Edits to a nanobody directed at a Lacticaseibacillus RelE/ParE family toxin

The target is a type II toxin-antitoxin system RelE/ParE family toxin from Lacticaseibacillus.

Target sequence: MEIRFSSRKLARQLLDQSMRVRAFGWVRARRLAMRLDELTAAETLHEISRYPPVRLHILIGDRAGLCAVDVTANWRLVFAGANDYGVRTTDDAVTTKVLLIAVEDYH

Starting nanobody, numbered sequentially along the chain: QVKLEESGGGSVQAGGSLRLSCAASGHDVVILLMGWFRQVPGKEREGVARIAHLSGRTWYADSVRDRFTISQDNAKNTVYLQMNSLKLEDTAIYYCTLKYVYLDDSPEPPLVWGQGTQVTVSS

The predicted pose of the binder on its target:
Amino acid sequence: MEIRFSSRKLARQLLDQSMRVRAFGWVRARRLAMRLDELTAAETLHEISRYPPVRLHILIGDRAGLCAVDVTANWRLVFAGANDYGVRTTDDAVTTKVLLIAVEDYH
Amino acid sequence: QVKLEESGGGSVQAGGSLRLSCAASGHDVVILLMGWFRQVPGKEREGVARIAHLSGRTWYADSVRDRFTISQDNAKNTVYLQMNSLKLEDTAIYYCTLKYVYLDDSPEPPLVWGQGTQVTVSS
């Protein structure tokens, strides 16, 4: 899929190995590299696993319309999906574009 | 702009080997995915192999699995396709492809295609 970043800081943290390790630690940095490569290599979001360890899911409440994948048990990568026309969607079969928003700790 | 330089194509007898190279050049870019497509005239392009730059994970078409090997030299932004045990059906135009991003919050980069290199397998 096409990958974009919500900020330059996030892009550097996710794309540069030493910055990734500094920001998130060794284990999370390794998992983030795997998640990024999986998102990049997939044609649509439908190809991303809904099972552990990836566990693609849609967020609810205040974050409705956003998606997440697991990094570790307590950490996730949050993003928005869009179709070929750049229209925001949660239909993973037509999601071809990803805007990466945050790496965050959650319960 | 990122540019692709392809090399290593040509003619070979069936059972022979060729090594394709593709070098990416450009400033302030991070490569995410490199790969190879091929096209027989009158048919649709098919994916051959691809490599994810962050993890080194590879993918192969079933028709080339165990015969072709994709590898990368991240220091040179170069990908290689080692093609062994070549068959007549491997005759095609091979295109290098690249997906990348800018670090400066630029809009999404276009998928870049090489000019293509002919591979011809004869008996």

All structures and binding effects described here are computed predictions that await experimental testing.

Trial 1. L32H+L103F replaces two binder leucines: Leu32 in CDR1, which rests against target Thr40, and Leu103 in CDR3, which rests against target Leu15. The pair is predicted to render the binder far less potent than the starting design, which remains the current lead. No reliable pose emerges. Rigid rings may fit poorly where the leucines meet the target's helices, but either edit could be responsible.

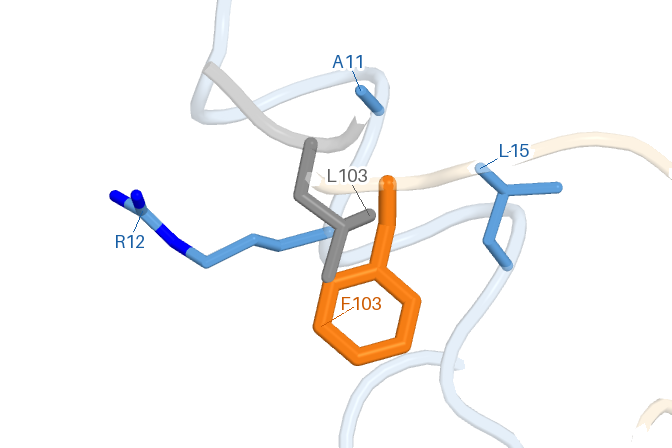
L103F beside target Ala11, Arg12 and Leu15, with the old side chain in gray, the new one in orange and target residues in blue. Throughout, dashed lines are the polar contacts of just the one model drawn; some don't hold up in repeat predictions, and the text doesn't count them.

Trial 2. P107L changes a CDR3 proline that only grazes target Arg4. In terms of predicted binding, it is a step backward from the current lead. Leu107 finds no lasting contact, and binder Arg50 loses its hydrogen bond to the backbone of target Ala41. Proline restricts the backbone, so it may help by shaping the loop.

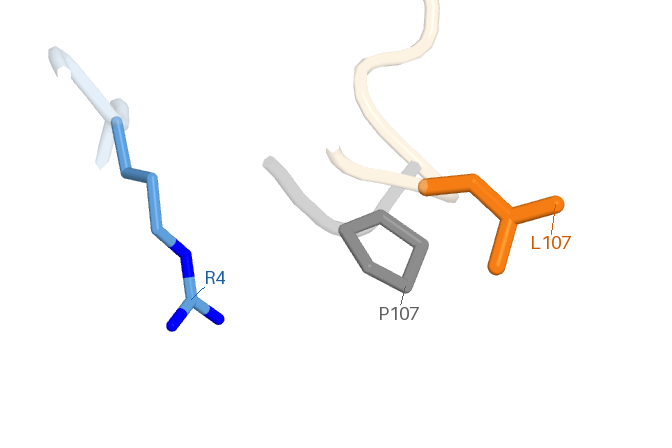
P107L beside target Arg4.

Trial 3. L32P alters only the CDR1 leucine that lies against target Thr40. Against the target, it makes for a much worse predicted binder. The complex cannot be modelled with confidence. Proline shortens the side chain and removes a backbone NH, so lost packing and a distorted loop are both plausible causes.

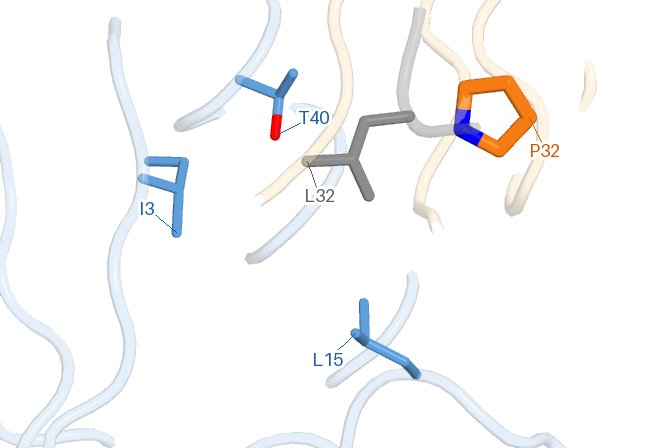
L32P with target Ile3, Leu15 and Thr40.

Trial 4. R57V+P107F changes Arg57 in CDR2, which brushes target Glu38, and Pro107, which brushes target Arg4. The pair is expected to render the binder less potent. Phe107 packs against Arg4, while Val57 has no stable partner. Binder Arg50 and Lys99 lose their hydrogen bonds to the backbone of target Ala41 and Met1, respectively, and binder Ser55 stops packing against target Asp37. Both proline replacements coincide with loss of the Arg50 bond, although removing a positive charge near Glu38 may also contribute here.

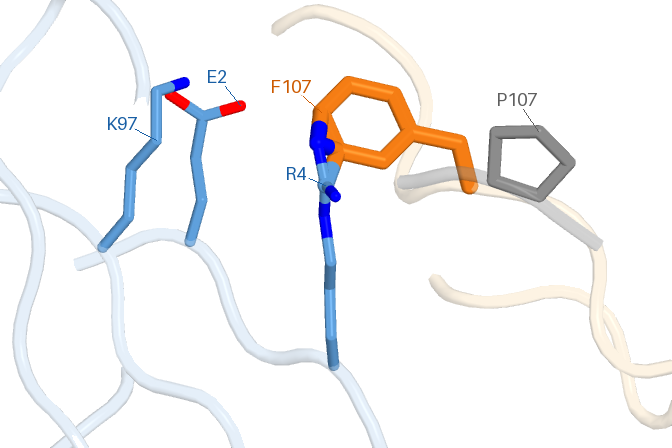
P107F with target Glu2, Arg4 and Lys97.

Trial 5. L32F+D105E replaces the leucine against target Thr40 and lengthens Asp105, a CDR3 residue in marginal contact with target Phe5, Ser7 and Arg8. In terms of computed binding, this is a large step backward. There is no dependable pose to inspect. Both edits add bulk, and either could crowd the interface.

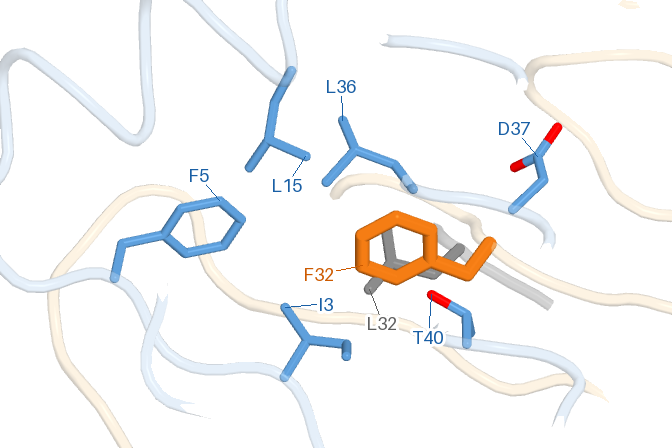
L32F among target Ile3, Phe5, Leu15, Leu36, Asp37 and Thr40.

Trial 6. L32F+L103E again exchanges the leucines that meet target Thr40 and Leu15. Against the target, it makes for a far poorer binder in the prediction. The binder's placement is uncertain. Glutamate is an unlikely partner for the nonpolar Leu15, but its effect cannot be separated from that of Phe32.

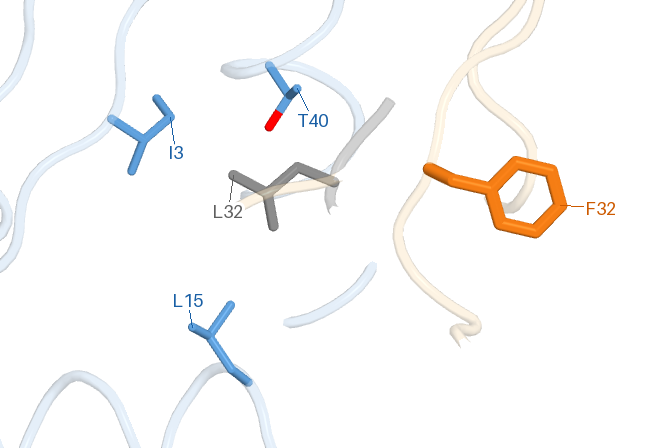
L32F with target Ile3, Leu15 and Thr40.

Trial 7. L32F+R57K combines the same replacement beside target Thr40 with a charge-preserving edit to the arginine that skims target Glu38. The combination is predicted to render the binder much less potent. Again, no trustworthy pose results. Phe32 has not been tested alone, but its poor showing with three different partners suggests that this position does not accommodate the ring.

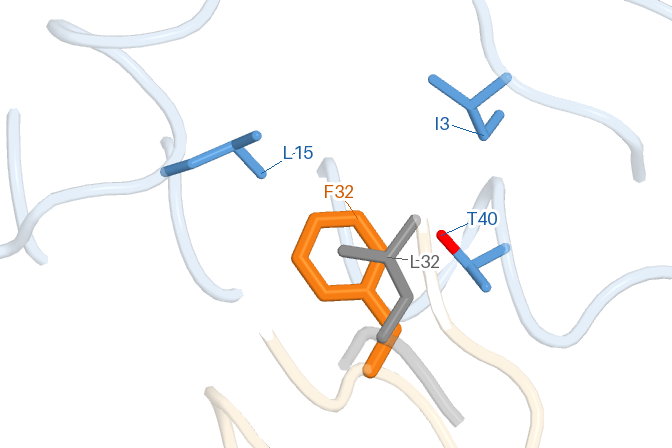
L32F near target Ile3, Leu15 and Thr40.

Trial 8. D105W puts tryptophan in place of the aspartate lying lightly against target Phe5, Ser7 and Arg8. In terms of modelled binding, it falls far behind the current lead. The model settles on no convincing arrangement. The large indole may lack room here, which shows that a light contact need not imply space to fill.

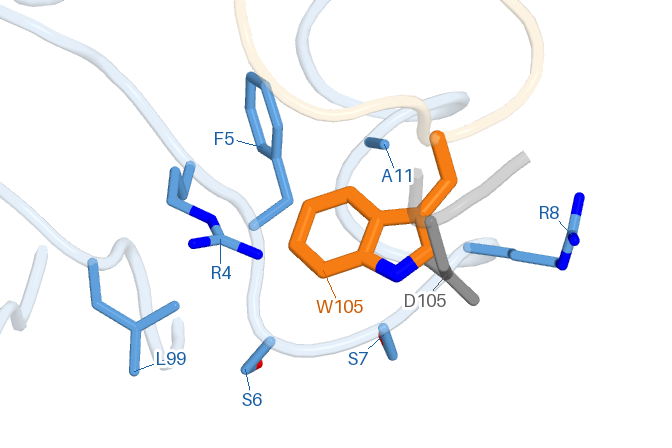
D105W with target Arg4, Phe5, Ser6, Ser7, Arg8, Ala11 and Leu99.

Trial 9. V101Y+D104N changes two CDR3 residues: Val101, packed against target Leu15, and Asp104, at the edge of contact with target Arg8. Against the target, the pair makes for a worse predicted binder. With no reliable pose, the cause is open. Tyrosine may be too large for the valine's place, or neutralizing the aspartate may weaken an attraction to Arg8.

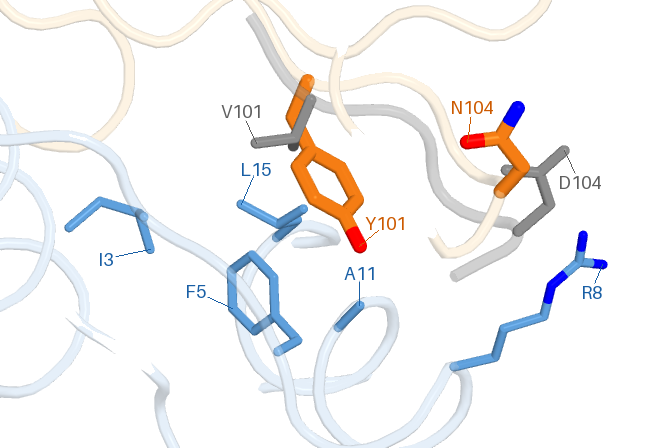
V101Y+D104N with target Ile3, Phe5, Arg8, Ala11 and Leu15.

Trial 10. D104S+D105G removes both aspartates that skirt the target around Phe5, Ser7 and Arg8. The pair is expected to leave the binder about as potent as before, and the starting design stays the current lead. Ser104 forms a backbone hydrogen bond to Arg8, while Gly105 has no steady contact. Binder Leu54 loses its backbone hydrogen bond to target Asp37, and binder Lys99 loses its bond to target Met1. Gains and losses may roughly cancel.

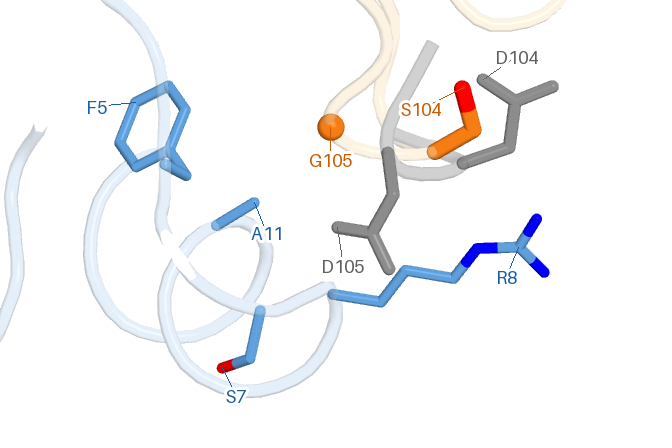
D104S+D105G with target Phe5, Ser7, Arg8 and Ala11.

Trial 11. L54I alters a CDR2 leucine that packs against target Ala33, Leu36 and Asp37, and whose backbone hydrogen-bonds to Asp37. In terms of predicted binding, it is a major step backward. No credible pose is obtained. Isoleucine matches leucine in size but branches closer to the backbone, so shape probably matters against this helix.

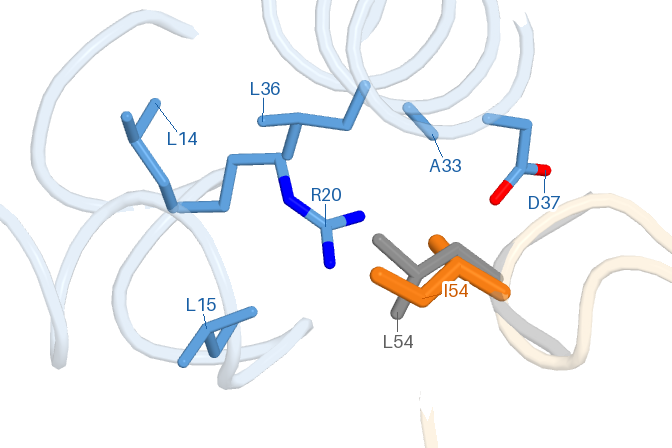
L54I among target Leu14, Leu15, Arg20, Ala33, Leu36 and Asp37.

Trial 12. D105G alone removes the side chain that grazes target Phe5, Ser7 and Arg8. Against the target, it makes for a better predicted binder and becomes the current lead. Gly105 only skims target Phe5 and Ala11, and binder Glu108 no longer holds its negative charge close to target Glu2. Glycine may let CDR3 settle with less crowding and repulsion, consistent with the poor results of variants carrying larger residues here. Comparison with trial 10 suggests that D104S offsets this benefit.

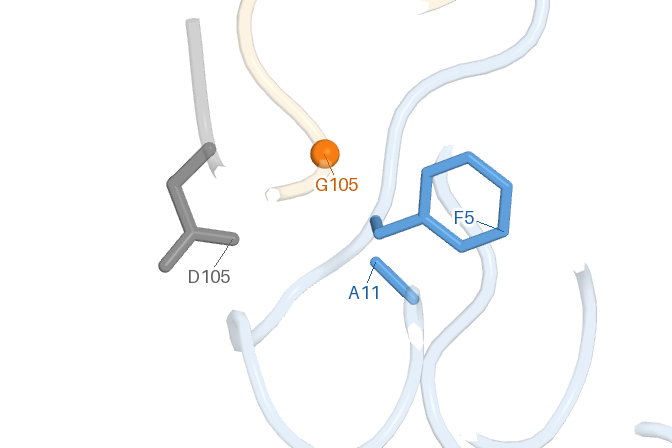
D105G with target Phe5 and Ala11, the old binder laid onto the new pose.

Trial 13. R50L+Y102H, made on the Gly105 design, replaces the CDR2 arginine bonded to the backbone of target Ala41 and a CDR3 tyrosine that brushes target Leu15. The pair is computed to render the binder less potent. His102 keeps the light contact, but Leu50 has no stable partner, and binder Lys99 loses a hydrogen bond that the current lead makes to the backbone of target Thr40. Leucine cannot reproduce arginine's hydrogen bond, a likely cause, although neither edit is isolated.

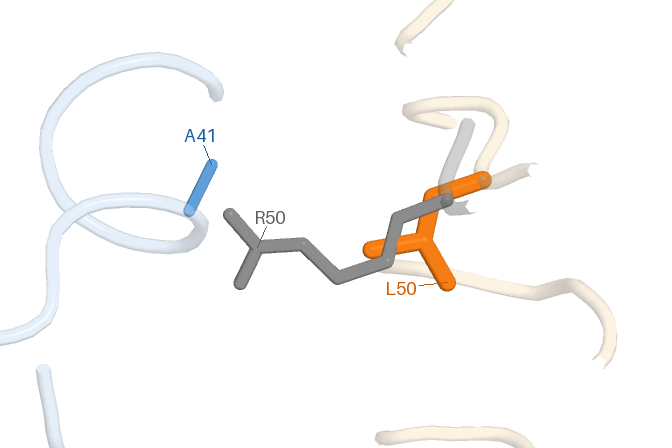
R50L beside target Ala41.

Trial 14. A52G+L54N changes two CDR2 residues: Ala52, packed against target Asp37, and Leu54, which meets target Ala33, Leu36 and Asp37. In terms of predicted binding, the pair is an improvement, and it joins D105G in the current lead. Gly52 only grazes Asp37. Asn54 hydrogen-bonds to target Arg20 and Asp37, keeps the backbone bond and packs against Ala33 and Asp37, but gives up Leu36. Binder Trp59 gains packing against Asp37, and binder Leu103 against target Arg12. The gain could come from the new polar bonds or from the room glycine leaves.

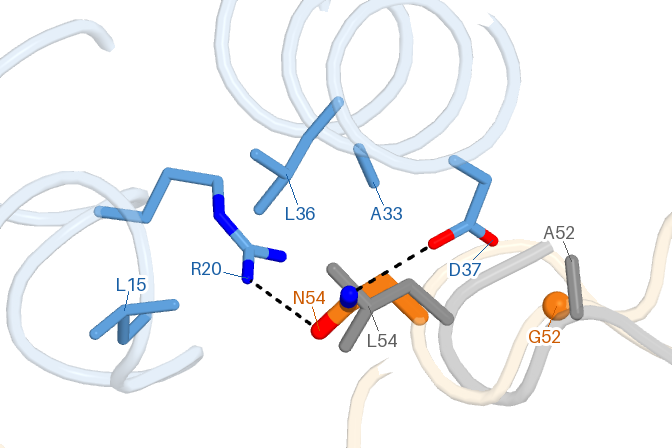
A52G+L54N with target Leu15, Arg20, Ala33, Leu36 and Asp37.

Trial 15. L103A shortens the leucine now lying against target Arg12 and Leu15. Against the target, it makes for an essentially unchanged binder in the prediction, and is not carried forward. Ala103 retains only a faint contact with Leu15, which suggests that the leucine's packing contributes little.

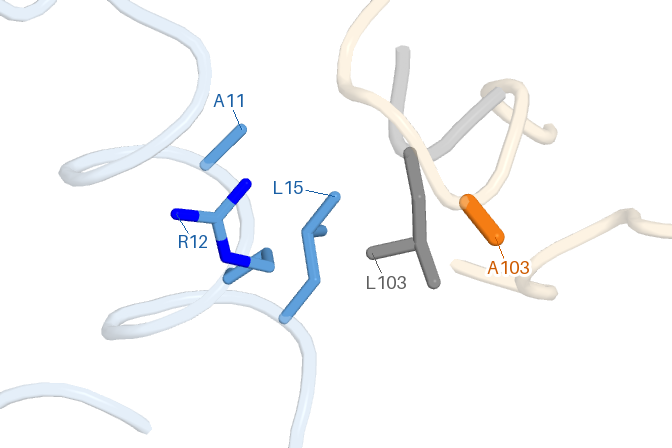
L103A with target Ala11, Arg12 and Leu15.

Trial 16. S55T+W59F alters two CDR2 residues. Ser55 touches target Met34 and hydrogen-bonds to target Asp37 through both backbone and side chain, while Trp59 covers Asp37 and target Ala41. The pair is predicted to render the binder less potent. Thr55 keeps the bonds and adds packing against target Ala33 and Asp37, but Phe59 reaches only Ala41, and binder Asn54 loses its bond to target Arg20. The smaller ring may cover too little, or threonine's methyl may shift the loop.

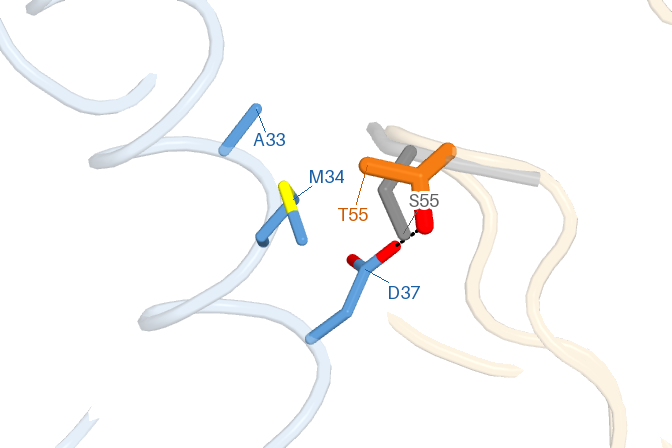
S55T with target Ala33, Met34 and Asp37.

Trial 17. G56D adds an acidic side chain to a CDR2 glycine in slight contact with target Asp37. In terms of expected binding, it is neither a clear gain nor a clear loss, and the current lead keeps Gly56. Asp56 remains at the margin, although binder Asn54 stops packing against Asp37. The new charge probably lies too far out to matter much.

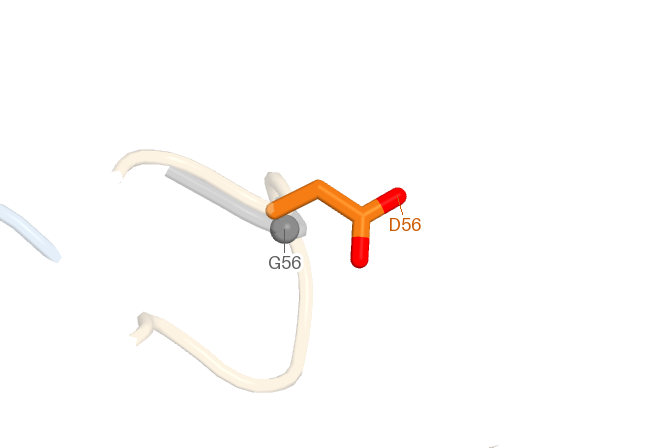
G56D, with no target residue close enough to be drawn.

Trial 18. N54L restores leucine in place of the asparagine that hydrogen-bonds to target Arg20 and Asp37 and packs against Ala33 and Asp37. Against the target, it makes for a better predicted binder and is kept. Leu54 packs against Ala33 and target Leu36 and retains the backbone bond to Asp37. Nonpolar packing seems to outweigh the asparagine's side-chain bonds. Because this design differs from that of trial 12 only by A52G, the glycine appears to account for the gain in trial 14.

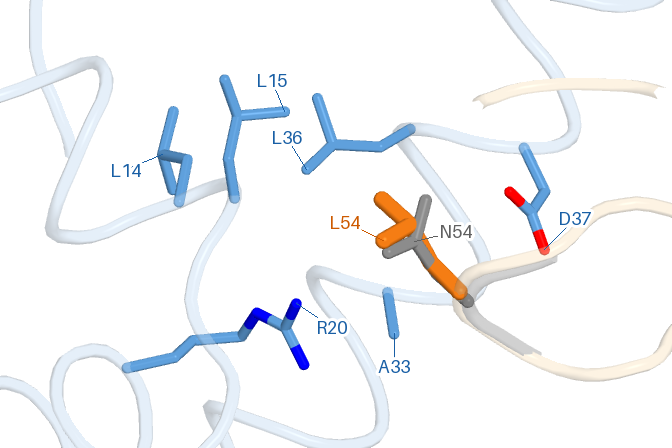
N54L among target Leu14, Leu15, Arg20, Ala33, Leu36 and Asp37.

The best design overall carries A52G+D105G and is predicted to bind far better than the start, with a confidently modelled interface.

Final sequence: QVKLEESGGGSVQAGGSLRLSCAASGHDVVILLMGWFRQVPGKEREGVARIGHLSGRTWYADSVRDRFTISQDNAKNTVYLQMNSLKLEDTAIYYCTLKYVYLDGSPEPPLVWGQGTQVTVSS

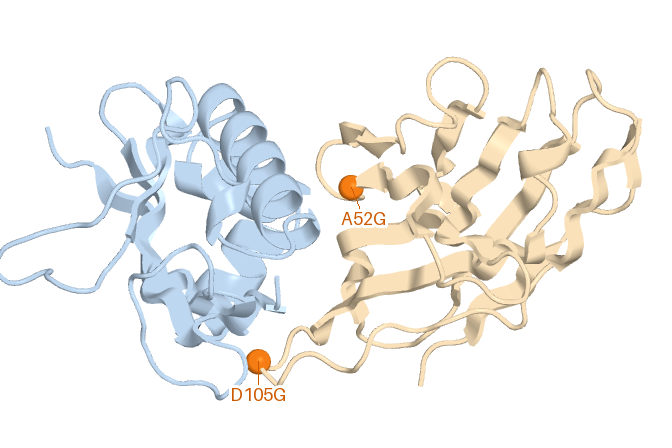
The whole final complex, with the target in pale blue, the binder in pale orange and the positions that differ from the start as orange spheres.

The predictions favor a close fit to the target helix running from Ala33 to Ala41. Binder position 54 does best with leucine, packed against target Ala33 and Leu36 and bonded through its backbone to Asp37. Binder Ser55 supplies further hydrogen bonds to Asp37, and binder Trp59 offers a broad ring to Asp37 and Ala41. Binder Leu32 and Leu33 give aliphatic packing against target Thr40. Long basic side chains complete this face in the final model: binder Arg50 bonds to the Ala41 backbone, Lys99 bonds to the Met1 and Thr40 backbones, and Arg57 forms a salt bridge with target Glu38.

Nearby, target Leu15 is met by the nonpolar binder residues Val30, Val101 and Leu103, the last of which can shrink to alanine at little predicted cost. Binder Glu108 packs against target Glu2 and hydrogen-bonds to the backbone of target Ile3.

The predictions also favor glycine at binder positions 52 and 105, probably for the room or flexibility it gives, along with retention of Pro107. They disfavor proline at 32, isoleucine at 54, tryptophan at 105 and leucine at 107. On the weaker evidence of paired edits, they also argue against aromatic rings at 32 and against giving up Arg50, Val101 or the Ser55 and Trp59 pair.